Student: The target is the DNA/RNA-binding protein Alba from Candidatus Woesearchaeota: MQGNLFVGTKPVMNYVTGLVMQLTTKGATTVTVKARGKFISKAVDIAEVATKRFLQGQAKISDITTNSESFKNADGKDVTVSTITITVSKI

The starting design is an antibody Fv: VH: QVQLVQSGAEVKKPGASVKVSCKASGYNSLNKDMEWVRQAPRQGLEWMGEITFNPGTTRLNQKFKDRVTMTRDTSTSTVYMELSSLRSEDTAVYYCARSGLIGAFDYWGQGTLVTVSS VL: DIVMTQTPLSLSVTPGQPASISCRSSQSLDYGDITNFIYWYLHKPGQPPQLLIYETSNRYSGVPDRFSGSGSGTDFTLKISRVEAEDVGVYYCMQNSFTPFTFGGGTKVEIK

The predicted pose of the binder on its target:
């Protein structure tokens, strides 16, 4: 079983709690943490806090992939944002 | 404008394999995932798995075990789903669908009918 | 696997009347303070499925405001405030919190 976590505007600790529960109580073996733009640093914080403070020795960051995403905004202009996908795995 | 164009309908015998293609255009495919969903006659939607264009990582529905293979060609923005050891219950319309960071399947291909008959 | 159960299996609705579709997951989709997300699709005959609602309550671009989604935990609802003829089809909820991603069994909406 593999989980997903999509990073948005909630506080970092809400996402940390969600990630920890997915890996512990819900029994996921991996969770992908996904973010774009201004939320990229937050995704890194979530993954680091979960693995270093709450799940020491029980989970690790096993992969990080970055990309770009392009779309048209409401004005019809092309916008490009950076994206990140962080895989957190049980040890 | 986002388009997902799938290969045409196929008729197969039990035990054969089928490979369905899905060509993406109108967006940067390297930044999105592609999902595969099927619908058997008078049945609901069933997720088969997903593949990233970069780096080509898959997550598959274990129901299909080793029968399903997903690949991509980044130079043509095309993904492929191959289902082997076909059975009559694999008769279905097979859809590709784009997904991204919000998790929604926001654009779908036109569907590919695969008929498995003896 | 997380089973998504939709009720009712079908609705026959007079045009202009409201409709409500329930989707229930076999386990909570909430984790701590995080409400996980479900998605609603409409599958019209002869067309591929189309996205209506993402992340439980957000209307996708171009979706009329008569559609609204809500819910948390195990219980999620799609409401159509005034059903129109163009709303005919089979509605599906989906969860993507855990693989395999799973759809509800569908709710057929018809005009009587």
């Amino acid at each position: 079983m593999q989980g997903n976590l999509f990073v948005g505007t909630k506080p970092v600790m809400n996402y940390v709690t969600g990630l920890v529960m997915q890996l512990t109580t819900k029994g996921a073996t991996t969770v992908t943490v996904k973010a774009r733009g201004k939320f990229i640093s937050k995704a890194v914080d979530i993954a680091e806090v979960a693995t270093k403070r709450f799940l020491q020795g029980q989970a690790k960051i096993s992969d990080i992939t970055t990309n770009s995403e392009s779309f048209k905004n409401a004005d019809g202009k092309d916008v490009t944002v950076s994206t990140i996908t962080i895989t957190v795995s049980k040890i | 404008q986002v388009q997902l164009v799938q290969s045409g309908a196929e008729v197969k015998k039990p035990g054969a394999s089928v490979k369905v293609s899905c060509k993406a255009s109108g967006y940067n495919s390297l930044n999105k995932d592609m999902e595969w969903v099927r619908q058997a006659p008078r049945q609901g939607l069933e997720w088969m798995g997903e593949i990233t264009f970069n780096p080509g990582t898959t997550r598959l529905n274990q129901k299909f075990k080793d029968r399903v293979t997903m690949t991509r060609d980044t130079s043509t923005s095309t993904v492929y789903m191959e289902l082997s050891s076909l059975r009559s219950e694999d008769t279905a319309v097979y859809y590709c669908a784009r997904s991204g960071l919000i998790g929604a399947f926001d654009y779908w291909g036109q569907g590919t009918l695969v008929t498995v008959s003896s | 696997d997380i089973v998504m159960t939709q009720t009712p299996l079908s609705l026959s609705v007079t045009p202009g009347q409201p409709a409500s579709i329930s989707c229930r997951s076999s386990q909570s989709l909430d984790y701590g303070d995080i409400t996980n997300f479900i998605y609603w699709y409409l599958h019209k005959p002869g067309q591929p499925p189309q996205l209506l609602i993402y992340e439980t309550s957000n209307r996708y671009s171009g979706v009329p405001d008569r559609f609204s989604g809500s819910g948390s935990g195990t219980d999620f609802t799609l409401k159509i405030s005034r059903v129109e003829a163009e709303d005919v089809g089979v509605y599906y909820c989906m969860q993507n919190s855990f693989t395999p991603f799973t759809f509800g069994g569908g709710t057929k909406v018809e005009i009587k």

How does it sit on Alba?

Tutor: Every structure and binding outcome here is computed, not measured. HC and LC mark the antibody's heavy and light chains, each numbered sequentially; residues without those labels are Alba's.

In CDR-L3, LC Ser97 and LC Thr99 pair backbone to backbone with Alba's Asn4 and Gln2, while LC Phe98 lies between Alba's N-terminus and a helix. CDR-L1 covers that helix and Phe6. HC Lys32 forms a salt bridge with Glu69, and HC Leu101 rests on the strands.

Student: What happens with LC p.Gly32Tyr plus LC p.Ser97Arg?

Tutor: That mutant is a far poorer predicted binder. LC Gly32 only grazes Thr17 and Met21, and LC Ser97 pairs with Asn4. Bulky replacements might crowd either site, but the mutant has no reliable pose to show this. The start remains the working design.

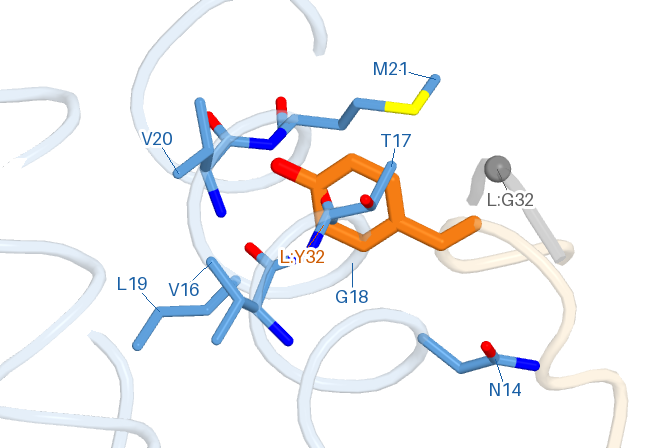
LC p.Gly32Tyr laid onto the earlier pose near Thr17 and Met21, with the old side chain gray, the new orange and Alba's residues blue. In every panel, a dashed line is a polar contact in that particular model; the description keeps to bonds found in a majority of the models.

Student: And HC p.Leu101Val, in CDR-H3?

Tutor: It is far superior by the score and becomes the working design. Leucine lies against Lys34, Arg36 and Thr83. Valine exchanges Arg36 for Ala35 and Glu69, and its backbone gains a hydrogen bond to Glu69, although LC Asp33 stops packing against Asn14. The shorter side chain probably lets the loop settle closer to the strands.

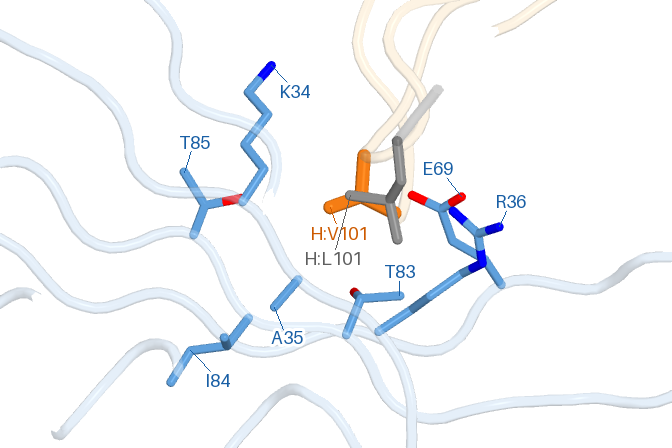
HC p.Leu101Val among Alba's Lys34, Arg36, Glu69 and Thr83.

Student: What about HC p.Arg59Thr with LC p.Thr99Tyr?

Tutor: The pair is expected to hurt badly. HC Arg59, in CDR-H2, touches Gln2 and hydrogen-bonds to Asn4, while LC Thr99 bonds to the Gln2 backbone. Both substitutions thus alter the grip on Alba's N-terminus, but the mutant cannot be placed with confidence, and their effects cannot be separated.

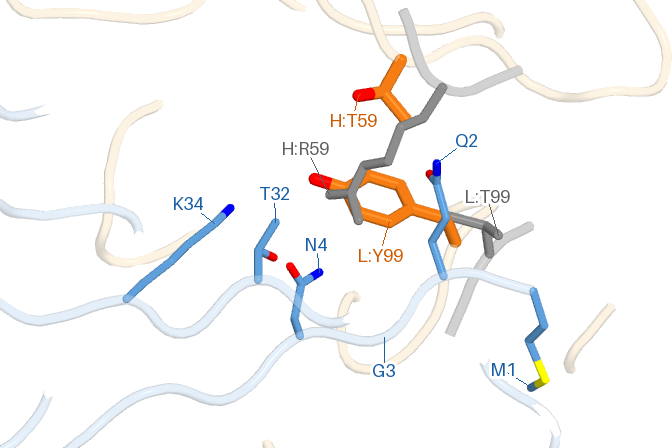
LC p.Thr99Tyr and HC p.Arg59Thr near Alba's Gln2, Asn4 and Lys34.

Student: How does LC p.Asp33Thr fare?

Tutor: It scores about the same and is not kept. Both residues hydrogen-bond to Asn14, and threonine adds a backbone bond to Lys10. The negative charge seems dispensable at this CDR-L1 position.

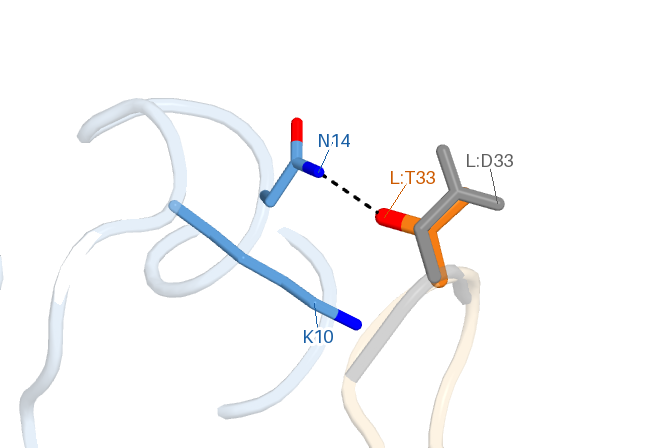
LC p.Asp33Thr beside Alba's Lys10 and Asn14.

Student: And LC p.Ile34Tyr together with LC p.Ser61Arg?

Tutor: This is a poorer predicted binder. Isoleucine contacts Lys10, Asn14 and Tyr15; tyrosine keeps only Tyr15 and reaches Leu5. In CDR-L2, serine rests against Lys72, which arginine hardly meets, perhaps because like charges repel. Either change could be responsible.

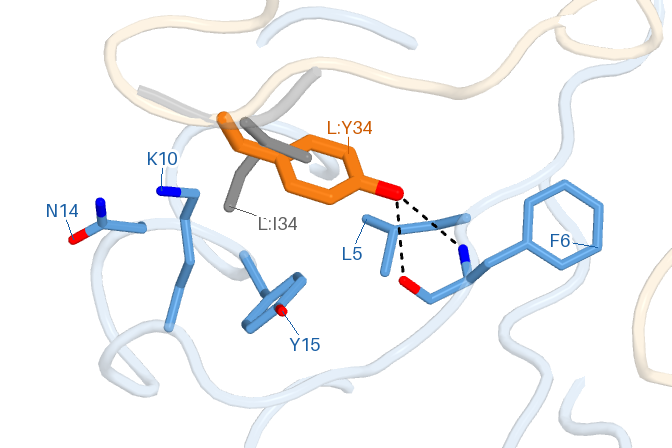
LC p.Ile34Tyr with Alba's Leu5, Lys10, Asn14 and Tyr15.

Student: What does LC p.Thr99Val do?

Tutor: By the score, it is far inferior. Valine has nearly threonine's shape and preserves both the backbone pairing and the packing with Gln2. Lacking a hydroxyl, though, it loses the side-chain hydrogen bond to the Gln2 backbone, and LC Phe98 slips off Gly3. That suggests the hydroxyl anchors this end of the loop.

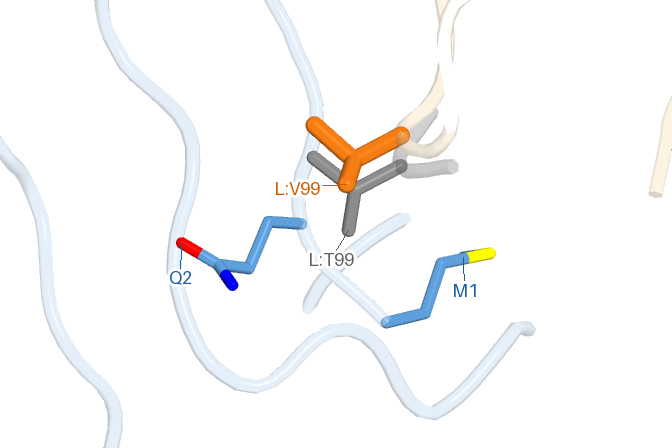
LC p.Thr99Val next to Alba's Met1 and Gln2.

Student: What about LC p.Gly32Arg?

Tutor: It is expected to make little difference and is not carried forward. Glycine just brushes Met21, whereas arginine leans on Thr17, and LC Tyr31 gains contact with Thr17 and Met21. A large residue evidently fits here, but extra contact need not mean better predicted binding.

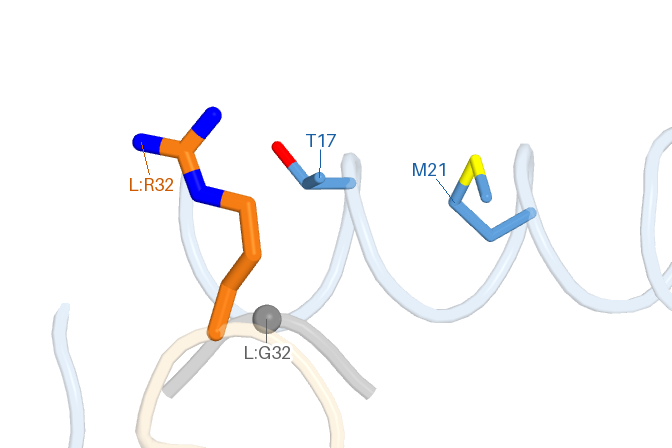
LC p.Gly32Arg by Alba's Thr17 and Met21.

Student: And HC p.Gly100Ala with HC p.Val101Phe?

Tutor: Together they are expected to hurt. Alanine, like glycine, scarcely reaches Alba. Phenylalanine picks up Arg36 but loses valine's packing and backbone bond with Glu69, and HC Lys32 also stops packing there. This fits a preference for a compact residue at HC 101, though alanine may contribute by restricting the loop.

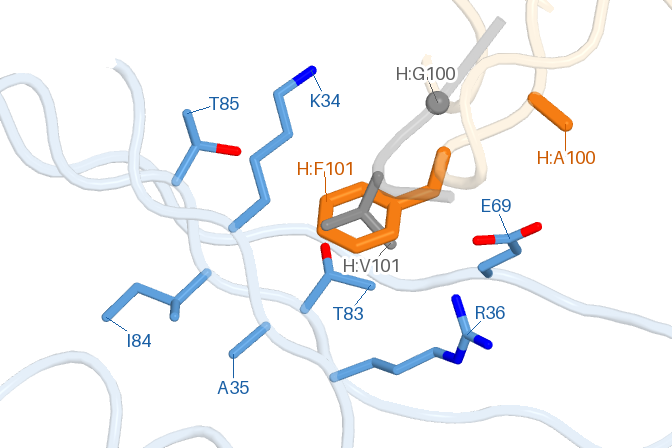
HC p.Val101Phe and HC p.Gly100Ala near Alba's Lys34, Arg36 and Glu69.

Student: How about LC p.Tyr39Phe?

Tutor: The mutant is inferior by the score. This CDR-L1 tyrosine only skims Phe6, and phenylalanine makes no consistent contact with Alba. Such marginal contacts do not explain the drop.

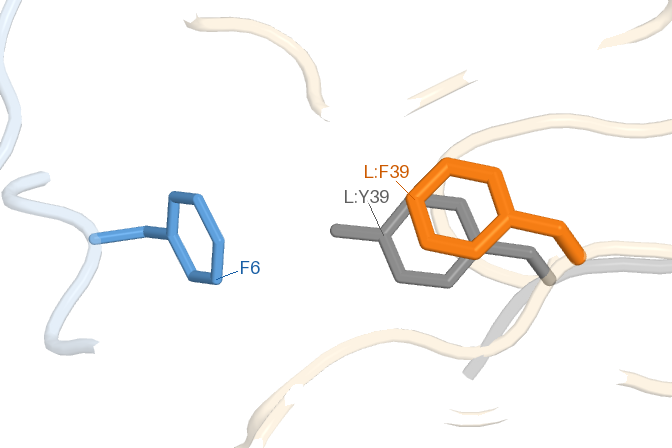
LC p.Tyr39Phe near Alba's Phe6.

Student: And LC p.Thr99His?

Tutor: It gives a much poorer predicted binder. Threonine's bonds to Gln2 give way to a complex with no dependable pose. Histidine can form hydrogen bonds, but its ring presumably cannot reproduce the small hydroxyl's geometry.

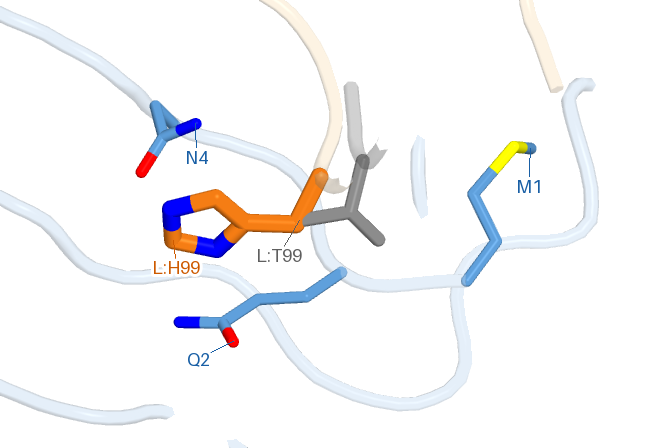
LC p.Thr99His with Alba's Met1, Gln2 and Asn4.

Student: What comes of HC p.Lys32Tyr plus LC p.Ile34Val?

Tutor: They are expected to help greatly, and both enter the working design. In CDR-H1, tyrosine gives up lysine's salt bridge but still lies against Glu69 and adds a hydrogen bond to the Ser70 backbone. LC Val34 retains Asn14 and Tyr15 while releasing Lys10, and HC Val101 loses Ala35. The new bond is a plausible cause, but neither substitution is seen alone.

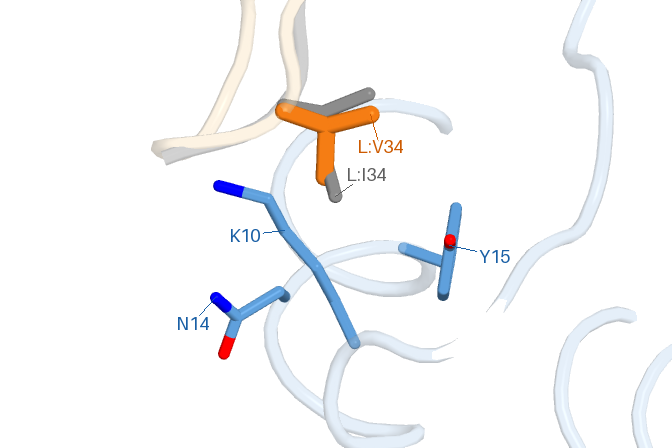
LC p.Ile34Val beside Alba's Lys10, Asn14 and Tyr15.

Student: And HC p.Leu30Asn?

Tutor: The score is essentially unchanged, so leucine stays. Either residue barely reaches Asn67, which may be why polarity matters little at this CDR-H1 position.

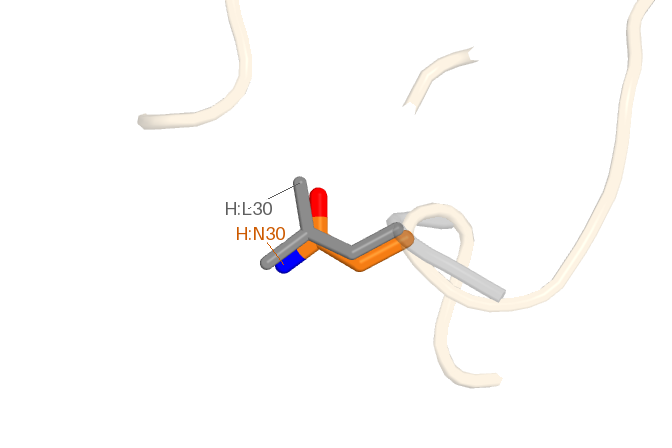
HC p.Leu30Asn, with no Alba residue close enough to draw.

Student: What about LC p.Ser61Lys with LC p.Thr99Tyr?

Tutor: That combination is far inferior by the score. It replaces residues contacting Lys72 and Gln2, and no trustworthy pose emerges. Losing LC Thr99 is the likelier cause, given the single substitutions there, but placing lysine near Lys72 could add repulsion.

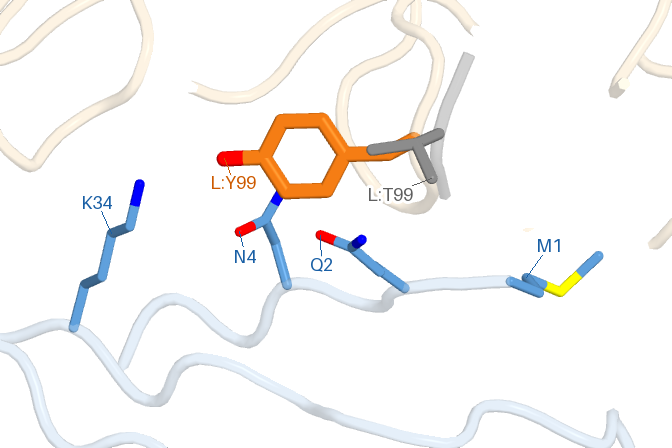
LC p.Thr99Tyr near Alba's Met1, Gln2, Asn4 and Lys34.

Student: How do HC p.Arg59Asn and LC p.Asn36His do together?

Tutor: They make a poorer predicted binder. HC Asn59 avoids arginine's like-charge approach to Lys34 and hydrogen-bonds to Gln2, but forfeits the bond to Asn4. LC Asn36 bonds to the Asn4 backbone, whereas histidine holds no stable contact. LC Thr99 also loses its packing against Gln2. A looser hold on Asn4, from either chain, may be the cost.

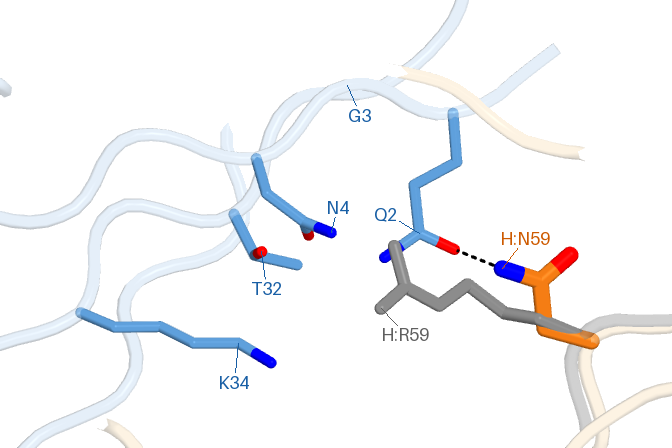
HC p.Arg59Asn with Alba's Gln2, Asn4 and Lys34.

Student: And HC p.Asn31Gln?

Tutor: This substitution is expected to hurt. Glutamine still touches Asn67 and Ser68, but the hydrogen bond to the Ser68 backbone disappears, as does LC Thr99's packing against Gln2. The extra methylene probably carries the amide out of position.

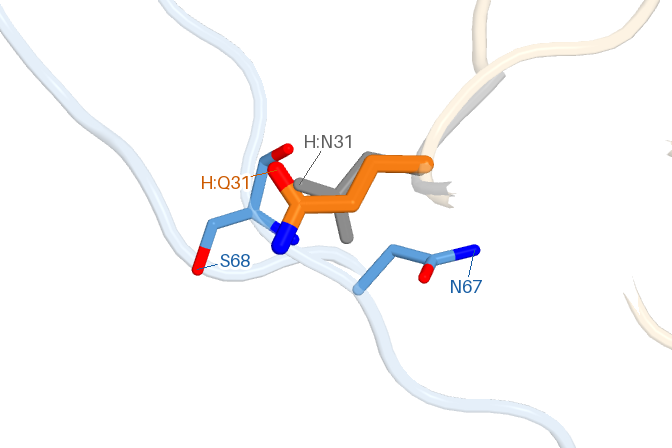
HC p.Asn31Gln beside Alba's Asn67 and Ser68.

Student: What does HC p.Tyr32His change?

Tutor: It is about level by the score, and tyrosine stays. Histidine keeps the Glu69 contact and the bond to the Ser70 backbone, and also packs against Ser70. HC Arg98 gains a bond to that backbone, HC Val101 regains Ala35, and HC Ile102 meets Phe71, without net benefit. Either polar ring appears to serve.

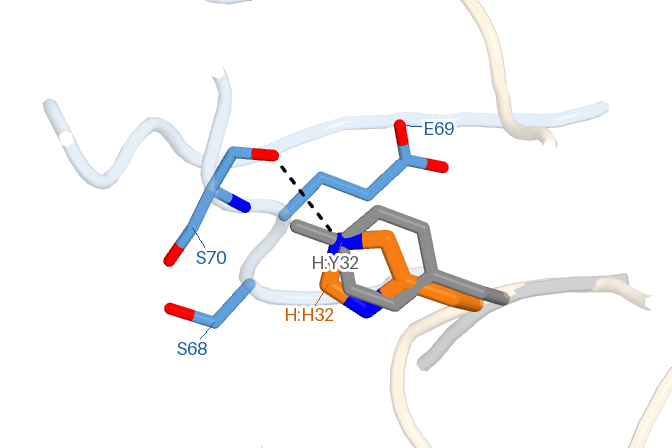
HC p.Tyr32His along Alba's Ser68, Glu69 and Ser70.

Student: And LC p.Val34Asp with LC p.Phe98Tyr?

Tutor: The result is a poorer predicted binder. Aspartate trades valine's packing against Asn14 and Tyr15 for a salt bridge with Lys10. Tyrosine keeps Met1, Gln22 and Lys26 but loses Gly3, and LC Asn36 loses its bond to Asn4. The salt bridge may not repay the lost nonpolar contact, though the added hydroxyl could also matter.

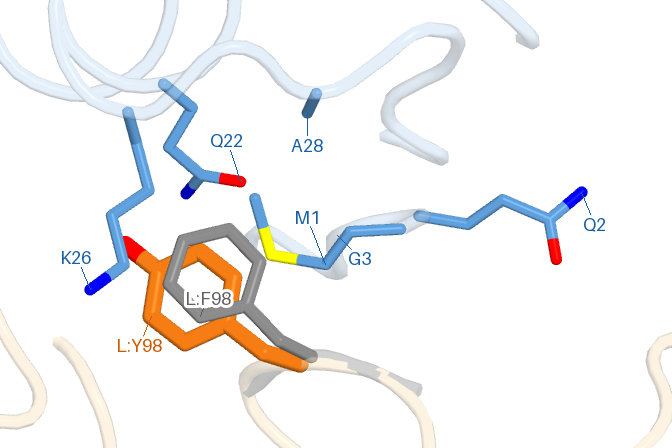
LC p.Phe98Tyr among Alba's Met1, Gly3, Gln22 and Lys26.

Student: What about LC p.Phe98Leu?

Tutor: It is a better predicted binder and becomes the working design. Leucine keeps Met1 and Lys26 while giving up Gly3 and Gln22. LC Asn36 loses its bond to Asn4, but LC Thr99 gains another hydrogen bond to Gln2. A smaller neighbor may let that threonine seat more favorably.

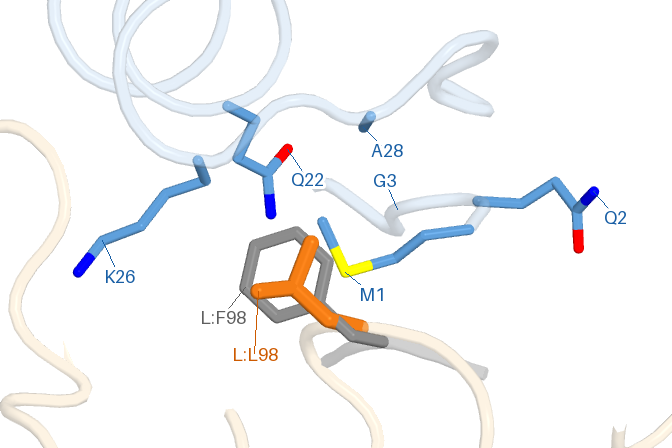
LC p.Phe98Leu among Alba's Met1, Gln2, Gln22 and Lys26.

Student: Which design ranks highest overall?

Tutor: The one carrying HC p.Lys32Tyr, HC p.Leu101Val, LC p.Ile34Val and LC p.Phe98Leu: VH: QVQLVQSGAEVKKPGASVKVSCKASGYNSLNYDMEWVRQAPRQGLEWMGEITFNPGTTRLNQKFKDRVTMTRDTSTSTVYMELSSLRSEDTAVYYCARSGVIGAFDYWGQGTLVTVSS VL: DIVMTQTPLSLSVTPGQPASISCRSSQSLDYGDVTNFIYWYLHKPGQPPQLLIYETSNRYSGVPDRFSGSGSGTDFTLKISRVEAEDVGVYYCMQNSLTPFTFGGGTKVEIK

It is a far better predicted binder than the start, with a confidently modelled interface.

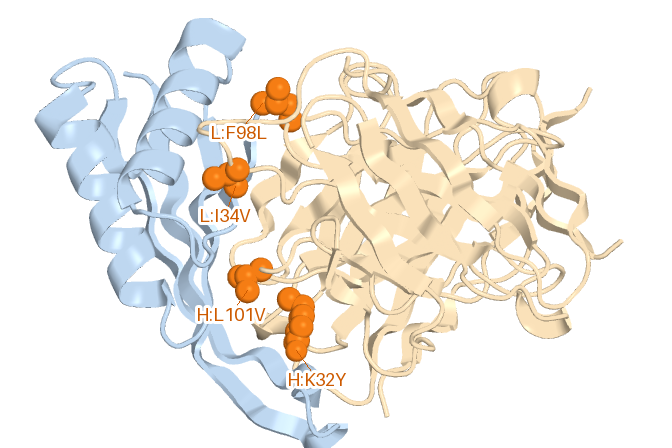
The final complex, with Alba pale blue, the antibody pale orange and side chains that differ from the start as orange spheres.

Student: So what does Alba want from a binder?

Tutor: The predictions favor hydrogen bonds to two stretches of its backbone. At the N-terminus, CDR-L3 pairs with Gln2 and Asn4, supported by HC Arg59. Threonine at LC 99 is the clearest requirement, since every mutant replacing it is far inferior by the score. Along Ser68 to Ser70, the predictions favor asparagine at HC 31 and a hydrogen-bonding ring, tyrosine or histidine, at HC 32.

Around those bonds, they favor modest aliphatic side chains: valine at HC 101 against Lys34 and Thr83, leucine at LC 98 against Met1 and Lys26, and, less certainly, valine at LC 34 against Asn14 and Tyr15. HC 30, LC 32 and LC 33 each tolerate the single substitution seen there.

They argue against lengthening HC Asn31 or removing the hydroxyl of LC Thr99 or LC Tyr39. On evidence from paired substitutions only, they also disfavor aromatic bulk at HC 101 or LC 34, shortening HC Arg59, and a positive charge at LC 61 beside Lys72.